Engineer: The target is LYR motif-containing protein 2 from Pyroglyphidae, and the binder is a nanobody. Each chain is numbered sequentially from its first residue.

Target sequence: MSRRRLQDNTLSLFHFIRRQRTLSLYRQFFRLIQKIDNKQQRMEIRNWIREEFYNMKHITDKELIDMNLTRGNNALKELENFLRQSHAFKD

Starting binder sequence: QVQLVESGGGLVQAGGSLRLSCVVSGSISGIKWNGWYRQAPGKQRELVAAITSSGSTLYVDSVKGRFTISKDNAKKTVYLQMNSLKPEDTADYFCNLKMLGSFLTSVWGQGTQVTVSS

Backbone model:
């Protein structure tokens, strides 16, 4: 396998792994949002998160993709913590 | 370029009140929510109150009924009214806003210290 084919496979693997991580993060946000009891809050946060992931689709820079996935995972934890401590979830 | 400046912190006795202000410089277009965070010595920064662009509010249980978040879009100011203060409310308080465009567009102020004596 040539050095160029190794680099091409590594770049392709990079994008595949990041796509799977993006889909997983998207699902986790939506599962969390669906638990929110207040309909107006649920809709506003859903629309915000949908817009964030739509914007993420257009990022092609590898370092920005990784940084956004890391920040997205941190935002998910922060949001879940806050909603739980606020008793914002359905019973 | 958006900047946040907090004010209104200080020393207050338990049971007292303080009103924090957060003045936003720059455009408020695209802000999805504003939050007040606090960081006590030796602890991680935590979100305690948030207000959405529509004015809907959320509070952690430890401050519900005592703290009120509000905003004045004309003055580009977010407020945190803190009543019935307890020593455990002692912390640096930070204003934060979240904007559309990435998880990177979180903007922080410099913080304002609140000290509640028993």
């Amino acid at each position: 396998m040539s050095r160029r084919r190794l680099q091409d496979n590594t770049l392709s693997l990079f994008h595949f792994i990041r796509r799977q991580r993006t889909l997983s993060l998207y699902r986790q946000f939506f599962r969390l949002i669906q638990k929110i009891d207040n309909k107006q809050q649920r809709m506003e946060i859903r629309n915000w998160i949908r817009e964030e992931f739509y914007n993420m689709k257009h990022i092609t820079d590898k370092e920005l993709i990784d940084m956004n996935l890391t920040r997205g995972n941190n935002a998910l934890k922060e949001l879940e913590n806050f909603l739980r401590q606020s008793h914002a979830f359905k019973d | 370029q958006v900047q946040l400046v907090e004010s209104g912190g200080g020393l207050v006795q338990a049971g007292g009140s303080l009103r924090l202000s957060c003045v936003v410089s720059g455009s408020i277009s695209g802000i999805k929510w504003n939050g007040w965070y606090r960081q006590a010595p030796g602890k991680q920064r935590e979100l305690v109150a948030a207000i959405t662009s529509s004015g809907s509010t959320l509070y952690v249980d430890s401050v519900k009924g005592r703290f009120t978040i509000s905003k004045d879009n004309a003055k580009k100011t977010v407020y945190l009214q803190m009543n019935s203060l307890k020593p455990e409310d002692t912390a640096d308080y930070f204003c934060n806003l979240k904007m559309l465009g990435s998880f990177l567009t979180s903007v922080w102020g410099q913080g304002t210290q609140v000290t509640v004596s028993s």

Analyst: Every structure and every effect on binding discussed here comes from computation; none has been measured.

Engineer: The first design combines three mutations: Ala50 to Asp and Thr57 to Asn in CDR2, and Met99 to Arg in CDR3. What were the old residues doing?

Analyst: Ala50 lies against the target's Phe82, Thr57 makes a backbone hydrogen bond to target Gln41, and Met99 only grazes target Glu52. Together the mutations are predicted to be very harmful, so the starting binder remains the working design. The model finds no reliable placement for the variant. One plausible factor is the charge Asp50 would bring beside greasy Phe82, but the three can't be separated.

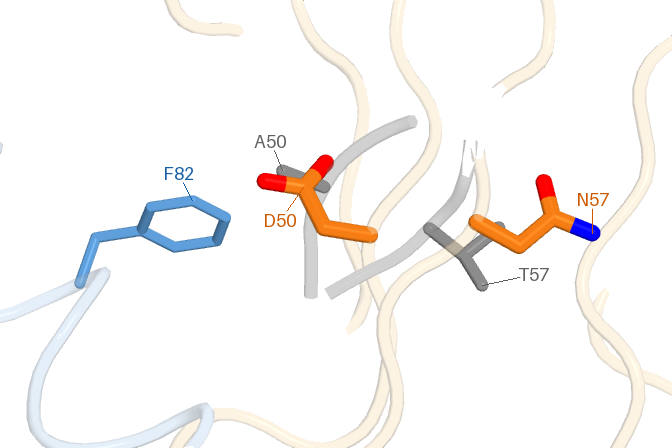
Ala50 to Asp and Thr57 to Asn near target Phe82, with the old side chains in gray, the new ones in orange and the target in blue. In every panel, a dashed line is a polar contact in that particular model; only those that persist from model to model count as bonds in the text.

Engineer: Next is a single mutation in CDR3, Lys98 to Tyr. Lys98 rests on the target's Trp48. Does an aromatic ring do better there?

Analyst: No, predicted affinity is lower, and Lys98 stays. The variant has no dependable modelled pose, so there are no new contacts to compare. Losing the positive charge may matter, since target Glu78 is nearby.

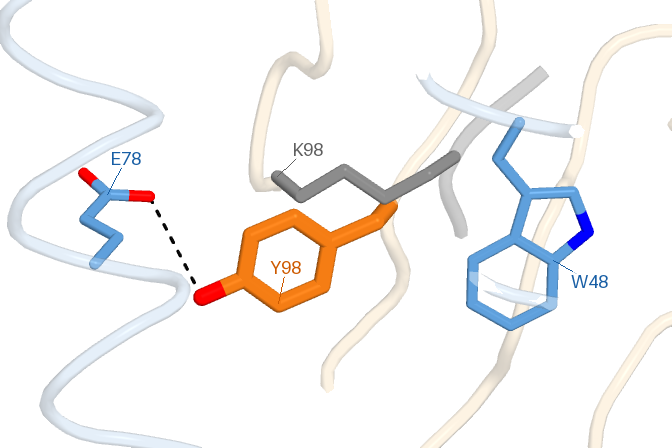
Lys98 to Tyr, shown with target Trp48 and Glu78.

Engineer: Now Trp33 to Met in CDR1, with Leu100 to Pro and Ser102 to Gly in CDR3. Trp33 covers target Trp48 and Phe82, Leu100 leans on Glu51, and Ser102 makes a backbone hydrogen bond to Glu52.

Analyst: The trio brings a large predicted gain and becomes the working design. Met33 now sits against target Ile45 and Trp48, while residues 100 and 102 lose their firm contacts. Nearby, Leu104 gains packing and a backbone hydrogen bond at Glu52, and the backbone bond of Phe103 moves from Glu52 to Arg71. Perhaps the smaller residues let the loop settle better, but no single mutation can take the credit.

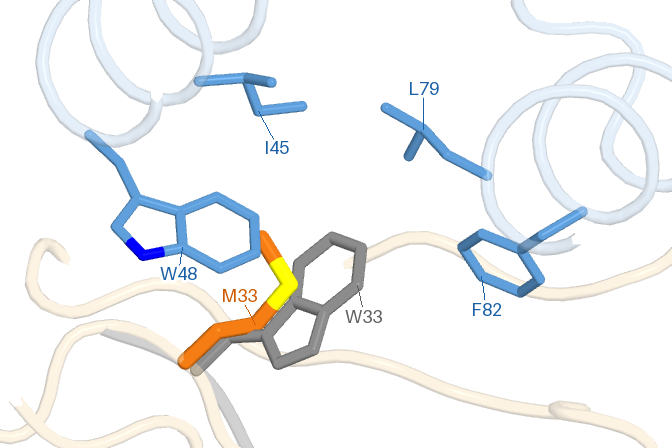
Trp33 to Met, shown with target Ile45, Trp48, Leu79 and Phe82.

Engineer: From there, Met33 to Val, Leu58 to Thr in CDR2 and Phe103 to Tyr in CDR3. Leu58 covers target Gln41 and Phe82; Phe103 is buried among Glu52, Phe53, Met56 and Asn68.

Analyst: This design is expected to hurt binding badly, and it is set aside. Its pose can't be trusted, so the new contacts are unknown. All three mutations either shrink a greasy side chain or add polarity, which probably suits these surfaces less well.

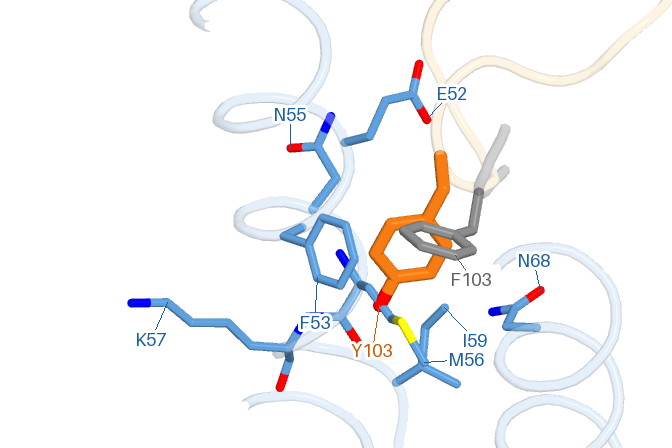
Phe103 to Tyr, laid onto the earlier design's pose, with target Glu52, Phe53, Asn55, Met56, Lys57, Ile59 and Asn68.

Engineer: What about Ser54 to Leu and Ser56 to Ile in CDR2, plus Gly102 to Tyr in CDR3? Ser54 hydrogen-bonds target Glu44 through both backbone and side chain, Ser56 bonds Gln41, and Gly102 is just within reach of Glu52.

Analyst: A large predicted loss, so the working design is unchanged. Yet Tyr102 gains contact with target Met67, Asn68 and Arg71, and Ile56 lies along Gln40 and Gln41. Leu54 keeps only the backbone bond to Glu44. Greasy side chains probably serve this polar patch less well than serine, though the contacts don't show which mutation does the damage.

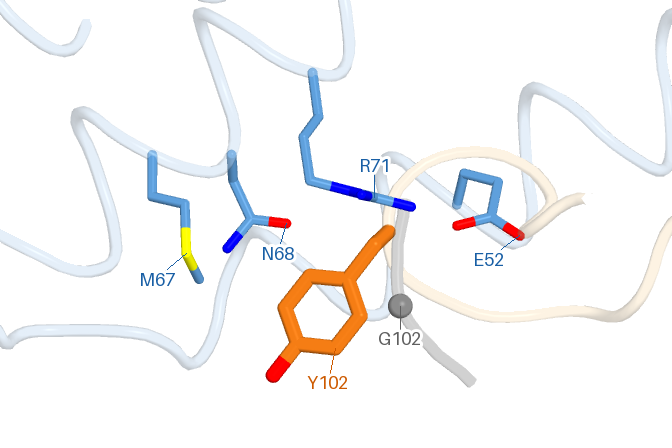
Gly102 to Tyr, with the old binder laid onto the new pose, beside target Glu52, Met67, Asn68 and Arg71.

Engineer: The next design has Ala50 to Ser, Leu58 to Phe and Leu104 to Tyr. Ala50 and Leu58 both meet target Phe82, and Leu104, in CDR3, touches Phe29, Trp48, Glu52 and Arg71.

Analyst: Binding is predicted to weaken, and the mutations are dropped. Ser50 still meets Phe82, and Phe58 extends its contacts to Ser86 and Ala88. Tyr104, however, keeps Trp48, adds Ala75 and loses the rest, including a backbone hydrogen bond to Glu52. That loss may outweigh the gains at 58, but the bundle doesn't prove it.

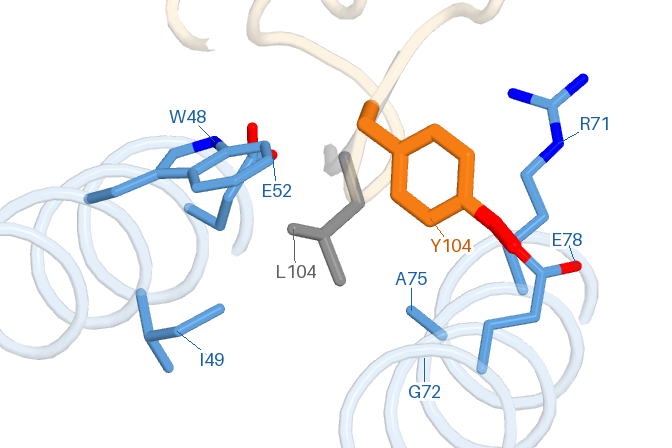
Leu104 to Tyr, shown with target Trp48, Ile49, Glu52, Arg71, Gly72, Ala75 and Glu78.

Engineer: Leu104 to Lys, on its own, tests that spot directly. Can a long charged chain replace leucine?

Analyst: It is predicted to be harmful, so Leu104 is kept. Lys104 touches only target Arg71, giving up Phe29, Trp48 and Glu52. A positive charge is a likely misfit beside aromatic rings and another positive residue.

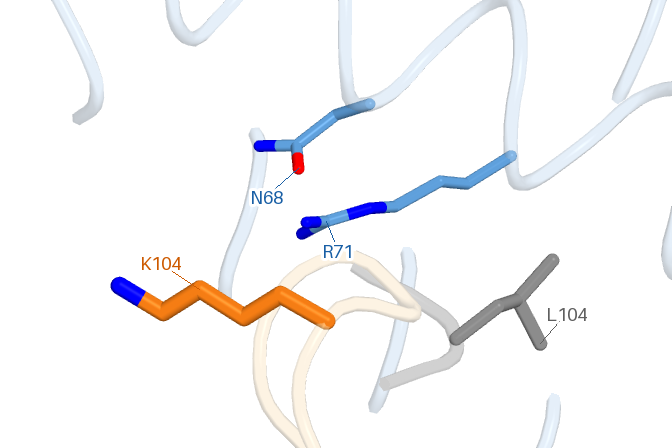
Leu104 to Lys, with the old binder laid onto the new pose, beside target Asn68 and Arg71.

Engineer: Then larger side chains: Ser54 to Thr, Lys98 to Trp and Phe103 to Trp. The old residues bond Glu44, rest on Trp48 and fill the pocket around Phe53 and Met56, respectively.

Analyst: Predicted affinity is much lower, and the working design stands. Trp103 actually touches more of the target, adding Phe29, Arg71, Gly72 and Ala75, and Thr54 still bonds Glu44. But Trp98 finds no lasting contact, and neighbouring Leu104 loses Phe29 and Glu52. The extra bulk may disturb the loop; the contacts alone don't settle it.

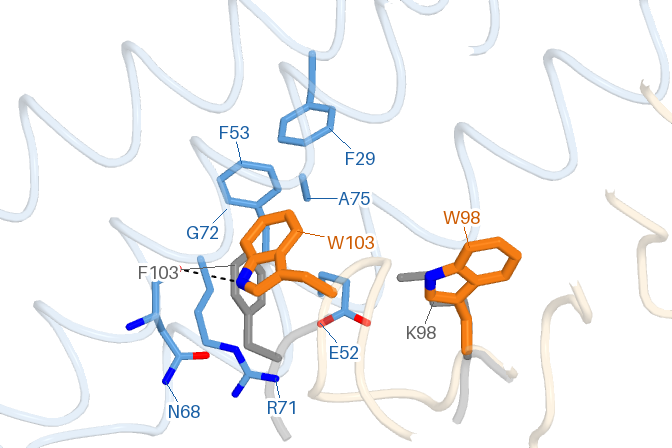
Phe103 to Trp and Lys98 to Trp, with the old binder laid onto the new pose, beside target Phe29, Glu52, Phe53, Asn68, Arg71, Gly72 and Ala75.

Engineer: Leu58 to His comes alone. Leucine lies over target Gln41 and Phe82; could histidine add a hydrogen bond?

Analyst: It does, to Gln41, and it still covers both residues. Even so, the mutation is predicted to weaken binding greatly and isn't kept. Backbone bonding from Thr57 and side-chain bonding from Ser56, both to Gln41, disappear. Those losses may contribute, but they hardly explain so large a drop.

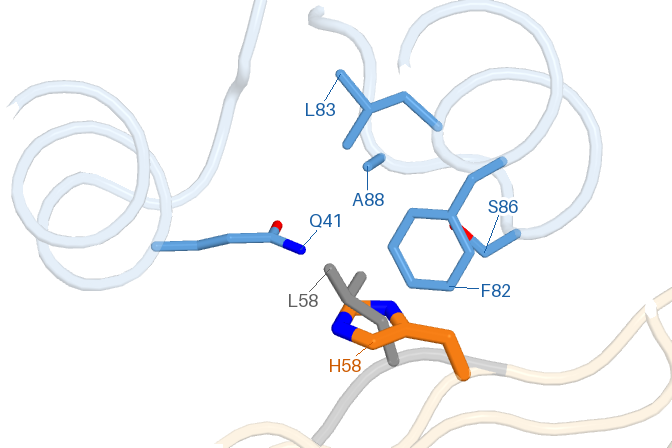
Leu58 to His, shown with target Gln41, Phe82, Leu83, Ser86 and Ala88.

Engineer: And Leu58 to Tyr, also alone?

Analyst: This one is predicted to be helpful, and Tyr58 joins the working design. It holds on to Gln41 and Phe82 and reaches Ser86 as well. A broad aromatic side chain probably covers this greasy, partly polar surface better than leucine, even though Tyr37 loses its contacts with target Glu78.

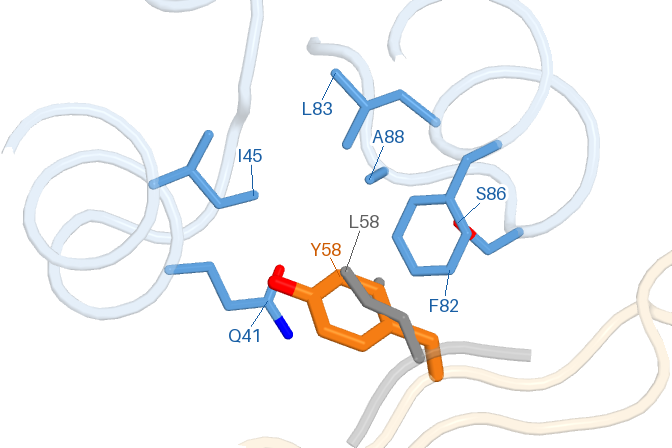
Leu58 to Tyr, shown with target Gln41, Ile45, Phe82, Leu83, Ser86 and Ala88.

Engineer: On top of Tyr58, try Met33 to Gln, Tyr59 to His in CDR2 and Phe103 to Val. Met33 now meets Trp48 and Phe82, Tyr59 skims Gln85 and Ser86, and Phe103 reaches from Phe29 to Ala75.

Analyst: Another large predicted loss, and none of it is carried forward. No trustworthy pose emerges. Valine is much smaller than phenylalanine and glutamine is more polar than methionine, so lost greasy contact is a reasonable suspicion, with the shares unknown.

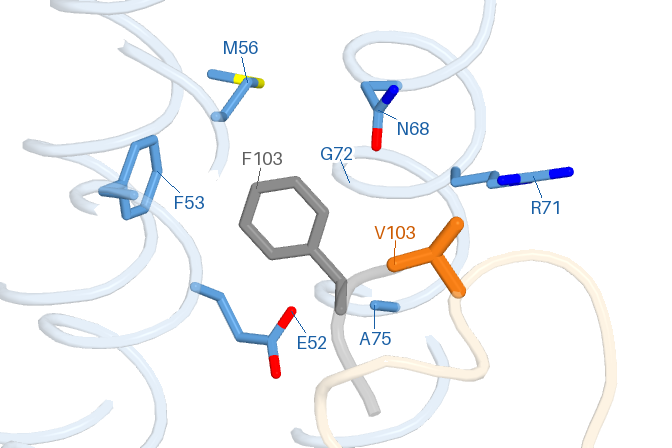
Phe103 to Val, laid onto the earlier design's pose, with target Glu52, Phe53, Met56, Asn68, Arg71, Gly72 and Ala75.

Engineer: Ser54 to His is a lone mutation at the double hydrogen bond to Glu44. Does a larger polar group hold it?

Analyst: Only in part. The mutation is expected to hurt, and Ser54 remains. His54 still bonds and touches Glu44, but the backbone bond there is gone, which may be the cost.

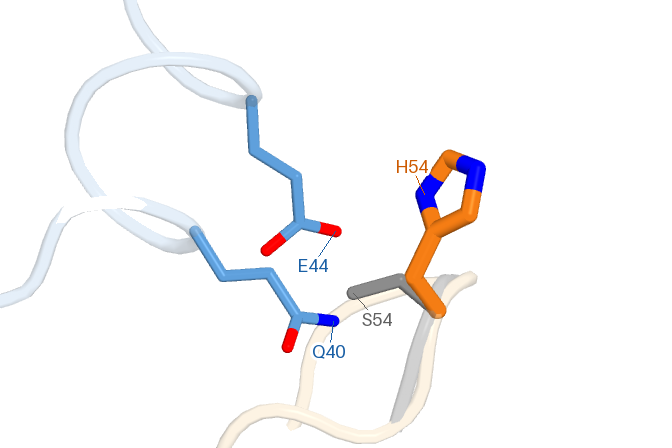
Ser54 to His, shown with target Gln40 and Glu44.

Engineer: Ser54 to Gln, Tyr59 to His and Phe103 to Ala follow. That alters the Glu44 bonds, the light contact at Ser86 and the large CDR3 anchor all at once.

Analyst: The combination is predicted to be severely harmful, leaving the working design as it was. The model can't place it reliably. Alanine removes nearly all of the bulk of Phe103, a likely contributor, though not an isolated one.

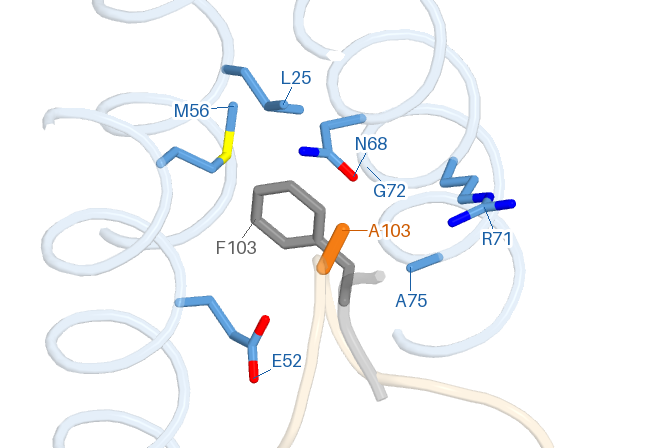
Phe103 to Ala, shown with target Leu25, Glu52, Met56, Asn68, Arg71, Gly72 and Ala75.

Engineer: Next, three neighbours in CDR3: Gly101 to Tyr, Gly102 to Asp and Phe103 to Gln. All three old residues make backbone hydrogen bonds to target Glu52.

Analyst: Predicted binding falls sharply, and the mutations are rejected. Again there is no dependable pose. Asp102 would put a negative charge near negative Glu52, and Gln103 swaps a greasy ring for a polar chain; either could hurt.

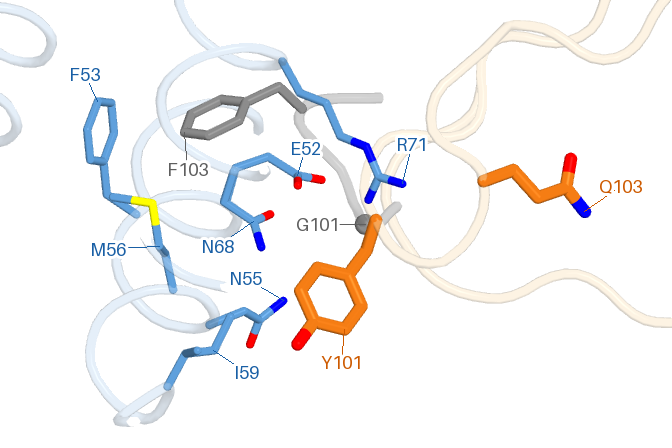
Phe103 to Gln and Gly101 to Tyr, laid onto the earlier design's pose, with target Glu52, Phe53, Asn55, Met56, Ile59, Asn68 and Arg71.

Engineer: Gly101 to Phe isolates the first of those positions. What happens?

Analyst: A predicted loss, so glycine stays. Phe101 keeps the backbone bond to Glu52 and adds contact with Asn55, a polar neighbour that offers a greasy ring little. The contacts otherwise look sound and don't explain the result.

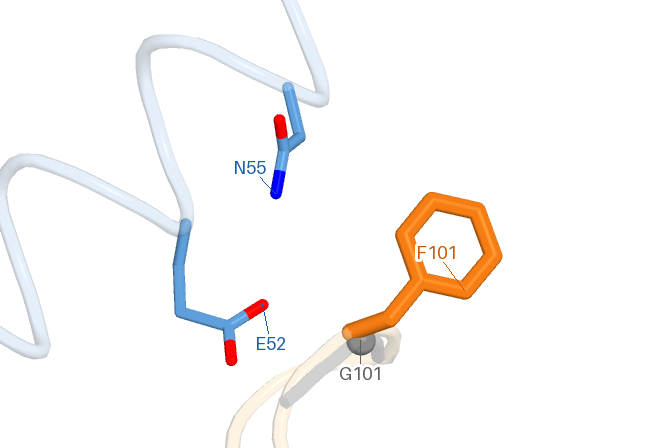
Gly101 to Phe, shown with target Glu52 and Asn55.

Engineer: Now Gly30 to Asn and Lys32 to Tyr in CDR1, with Leu104 to Phe in CDR3. Gly30 touches nothing steadily, Lys32 rests on Trp48 and forms a salt bridge with Glu51, and Leu104 now meets only Trp48.

Analyst: Together they are predicted to strengthen binding, and this becomes the working design. Tyr32 gives up the salt bridge but covers Trp48, Glu51 and Glu52, with a hydrogen bond to Glu52. Phe104 spreads over Phe29, Trp48, Glu52 and Ala75, while Asn30 hardly reaches Glu51. The larger aromatic surface is the likely benefit, shared between two positions.

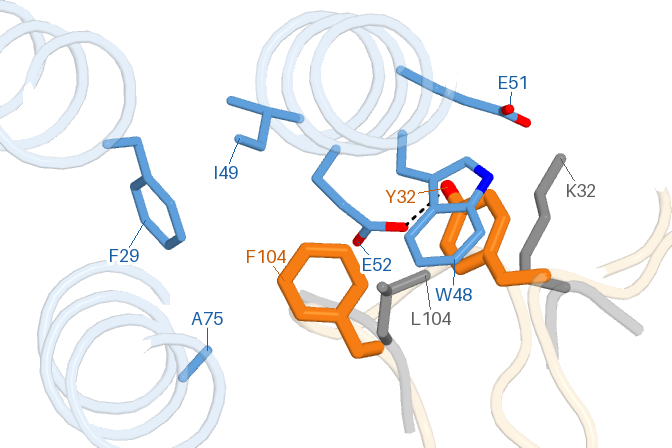
Leu104 to Phe and Lys32 to Tyr, shown with target Phe29, Trp48, Ile49, Glu51, Glu52 and Ala75.

Engineer: Could charge work at 32 after all? This design has Tyr32 to Arg, Ser56 to Gly and Gly102 to Pro. Ser56 and Gly102 make only light contacts, near Gln41 and Glu52.

Analyst: Predicted affinity is lower, and Tyr32 is retained. Arg32 forms salt bridges with Glu51 and Glu52 and still meets Trp48, while Pro102 leans on Arg71. Phe103, though, loses Asn68 and Arg71. Stiff proline may unsettle the loop, but the bundle leaves that open.

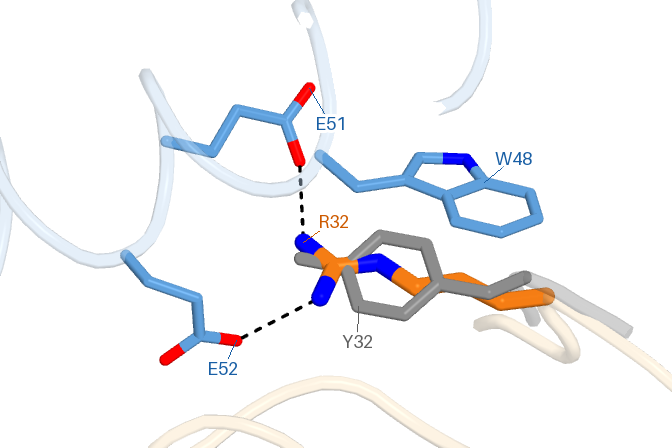
Tyr32 to Arg, shown with target Trp48, Glu51 and Glu52.

Engineer: And Tyr59 to Ile, Gly101 to Asn and Phe103 to Leu? Tyr59 is a light contact, Gly101 bonds Glu52 through its backbone, and Phe103 fills the pocket from Phe29 to Gly72.

Analyst: The result is a large predicted loss, and the working design holds. The whole pose shifts: Leu103 meets target Ile59 instead of its old partners, and Tyr32 loses all its listed contacts. Leucine, smaller and not aromatic, may anchor the loop poorly, though Asn101 could also contribute.

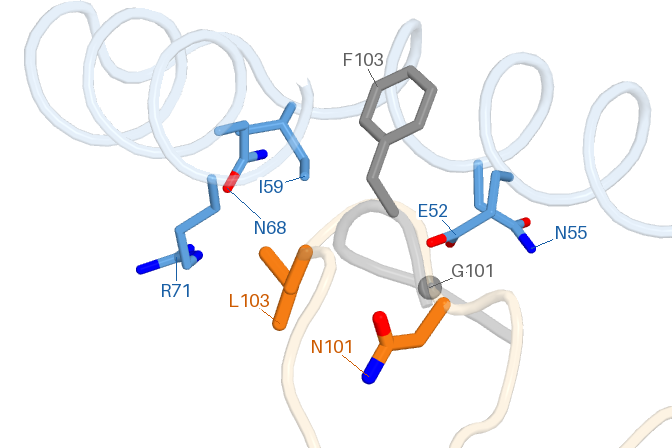
Phe103 to Leu and Gly101 to Asn, with the old binder laid onto the new pose, beside target Glu52, Asn55, Ile59, Asn68 and Arg71.

Engineer: Which design comes out best overall?

Analyst: The one carrying Asn30, Tyr32, Met33, Tyr58, Pro100, Gly102 and Phe104, with a large predicted gain over the start.

Final binder sequence: QVQLVESGGGLVQAGGSLRLSCVVSGSISNIYMNGWYRQAPGKQRELVAAITSSGSTYYVDSVKGRFTISKDNAKKTVYLQMNSLKPEDTADYFCNLKMPGGFFTSVWGQGTQVTVSS

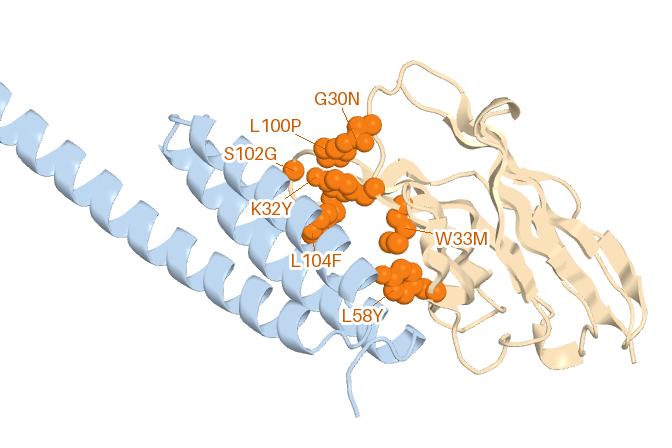
The whole final complex, with the target in pale blue, the binder in pale orange and the side chains that differ from the start as orange spheres.

Engineer: So what does this target want from a binder?

Analyst: The predictions favor a greasy, largely aromatic CDR3 tip. Phe103 is the central anchor, among target Phe29, Phe53 and Met56; every replacement tried came in a losing combination, so keeping it is prudent but not proven. Position 104 wants a greasy side chain: lysine alone hurts, and phenylalanine belongs to a winning set.

At 58, tyrosine over Gln41, Phe82 and Ser86 is the clearest single gain, and histidine the clearest single warning. Met33 and Tyr32 suit the surface around Trp48, though each arrived with other mutations. Small Ala50 fits against Phe82.

Polar spots need restraint. Ser54 serves Glu44 best among the residues tried, and Lys98, which pairs with Glu78 in the final model, is better than tyrosine. Glycine is favored at 101, where phenylalanine alone hurts, and appears sensible at 102.

What to avoid is bulk in those glycines, charge at 104, and trust in contact alone: several designs gain hydrogen bonds or salt bridges and are still predicted to bind less well.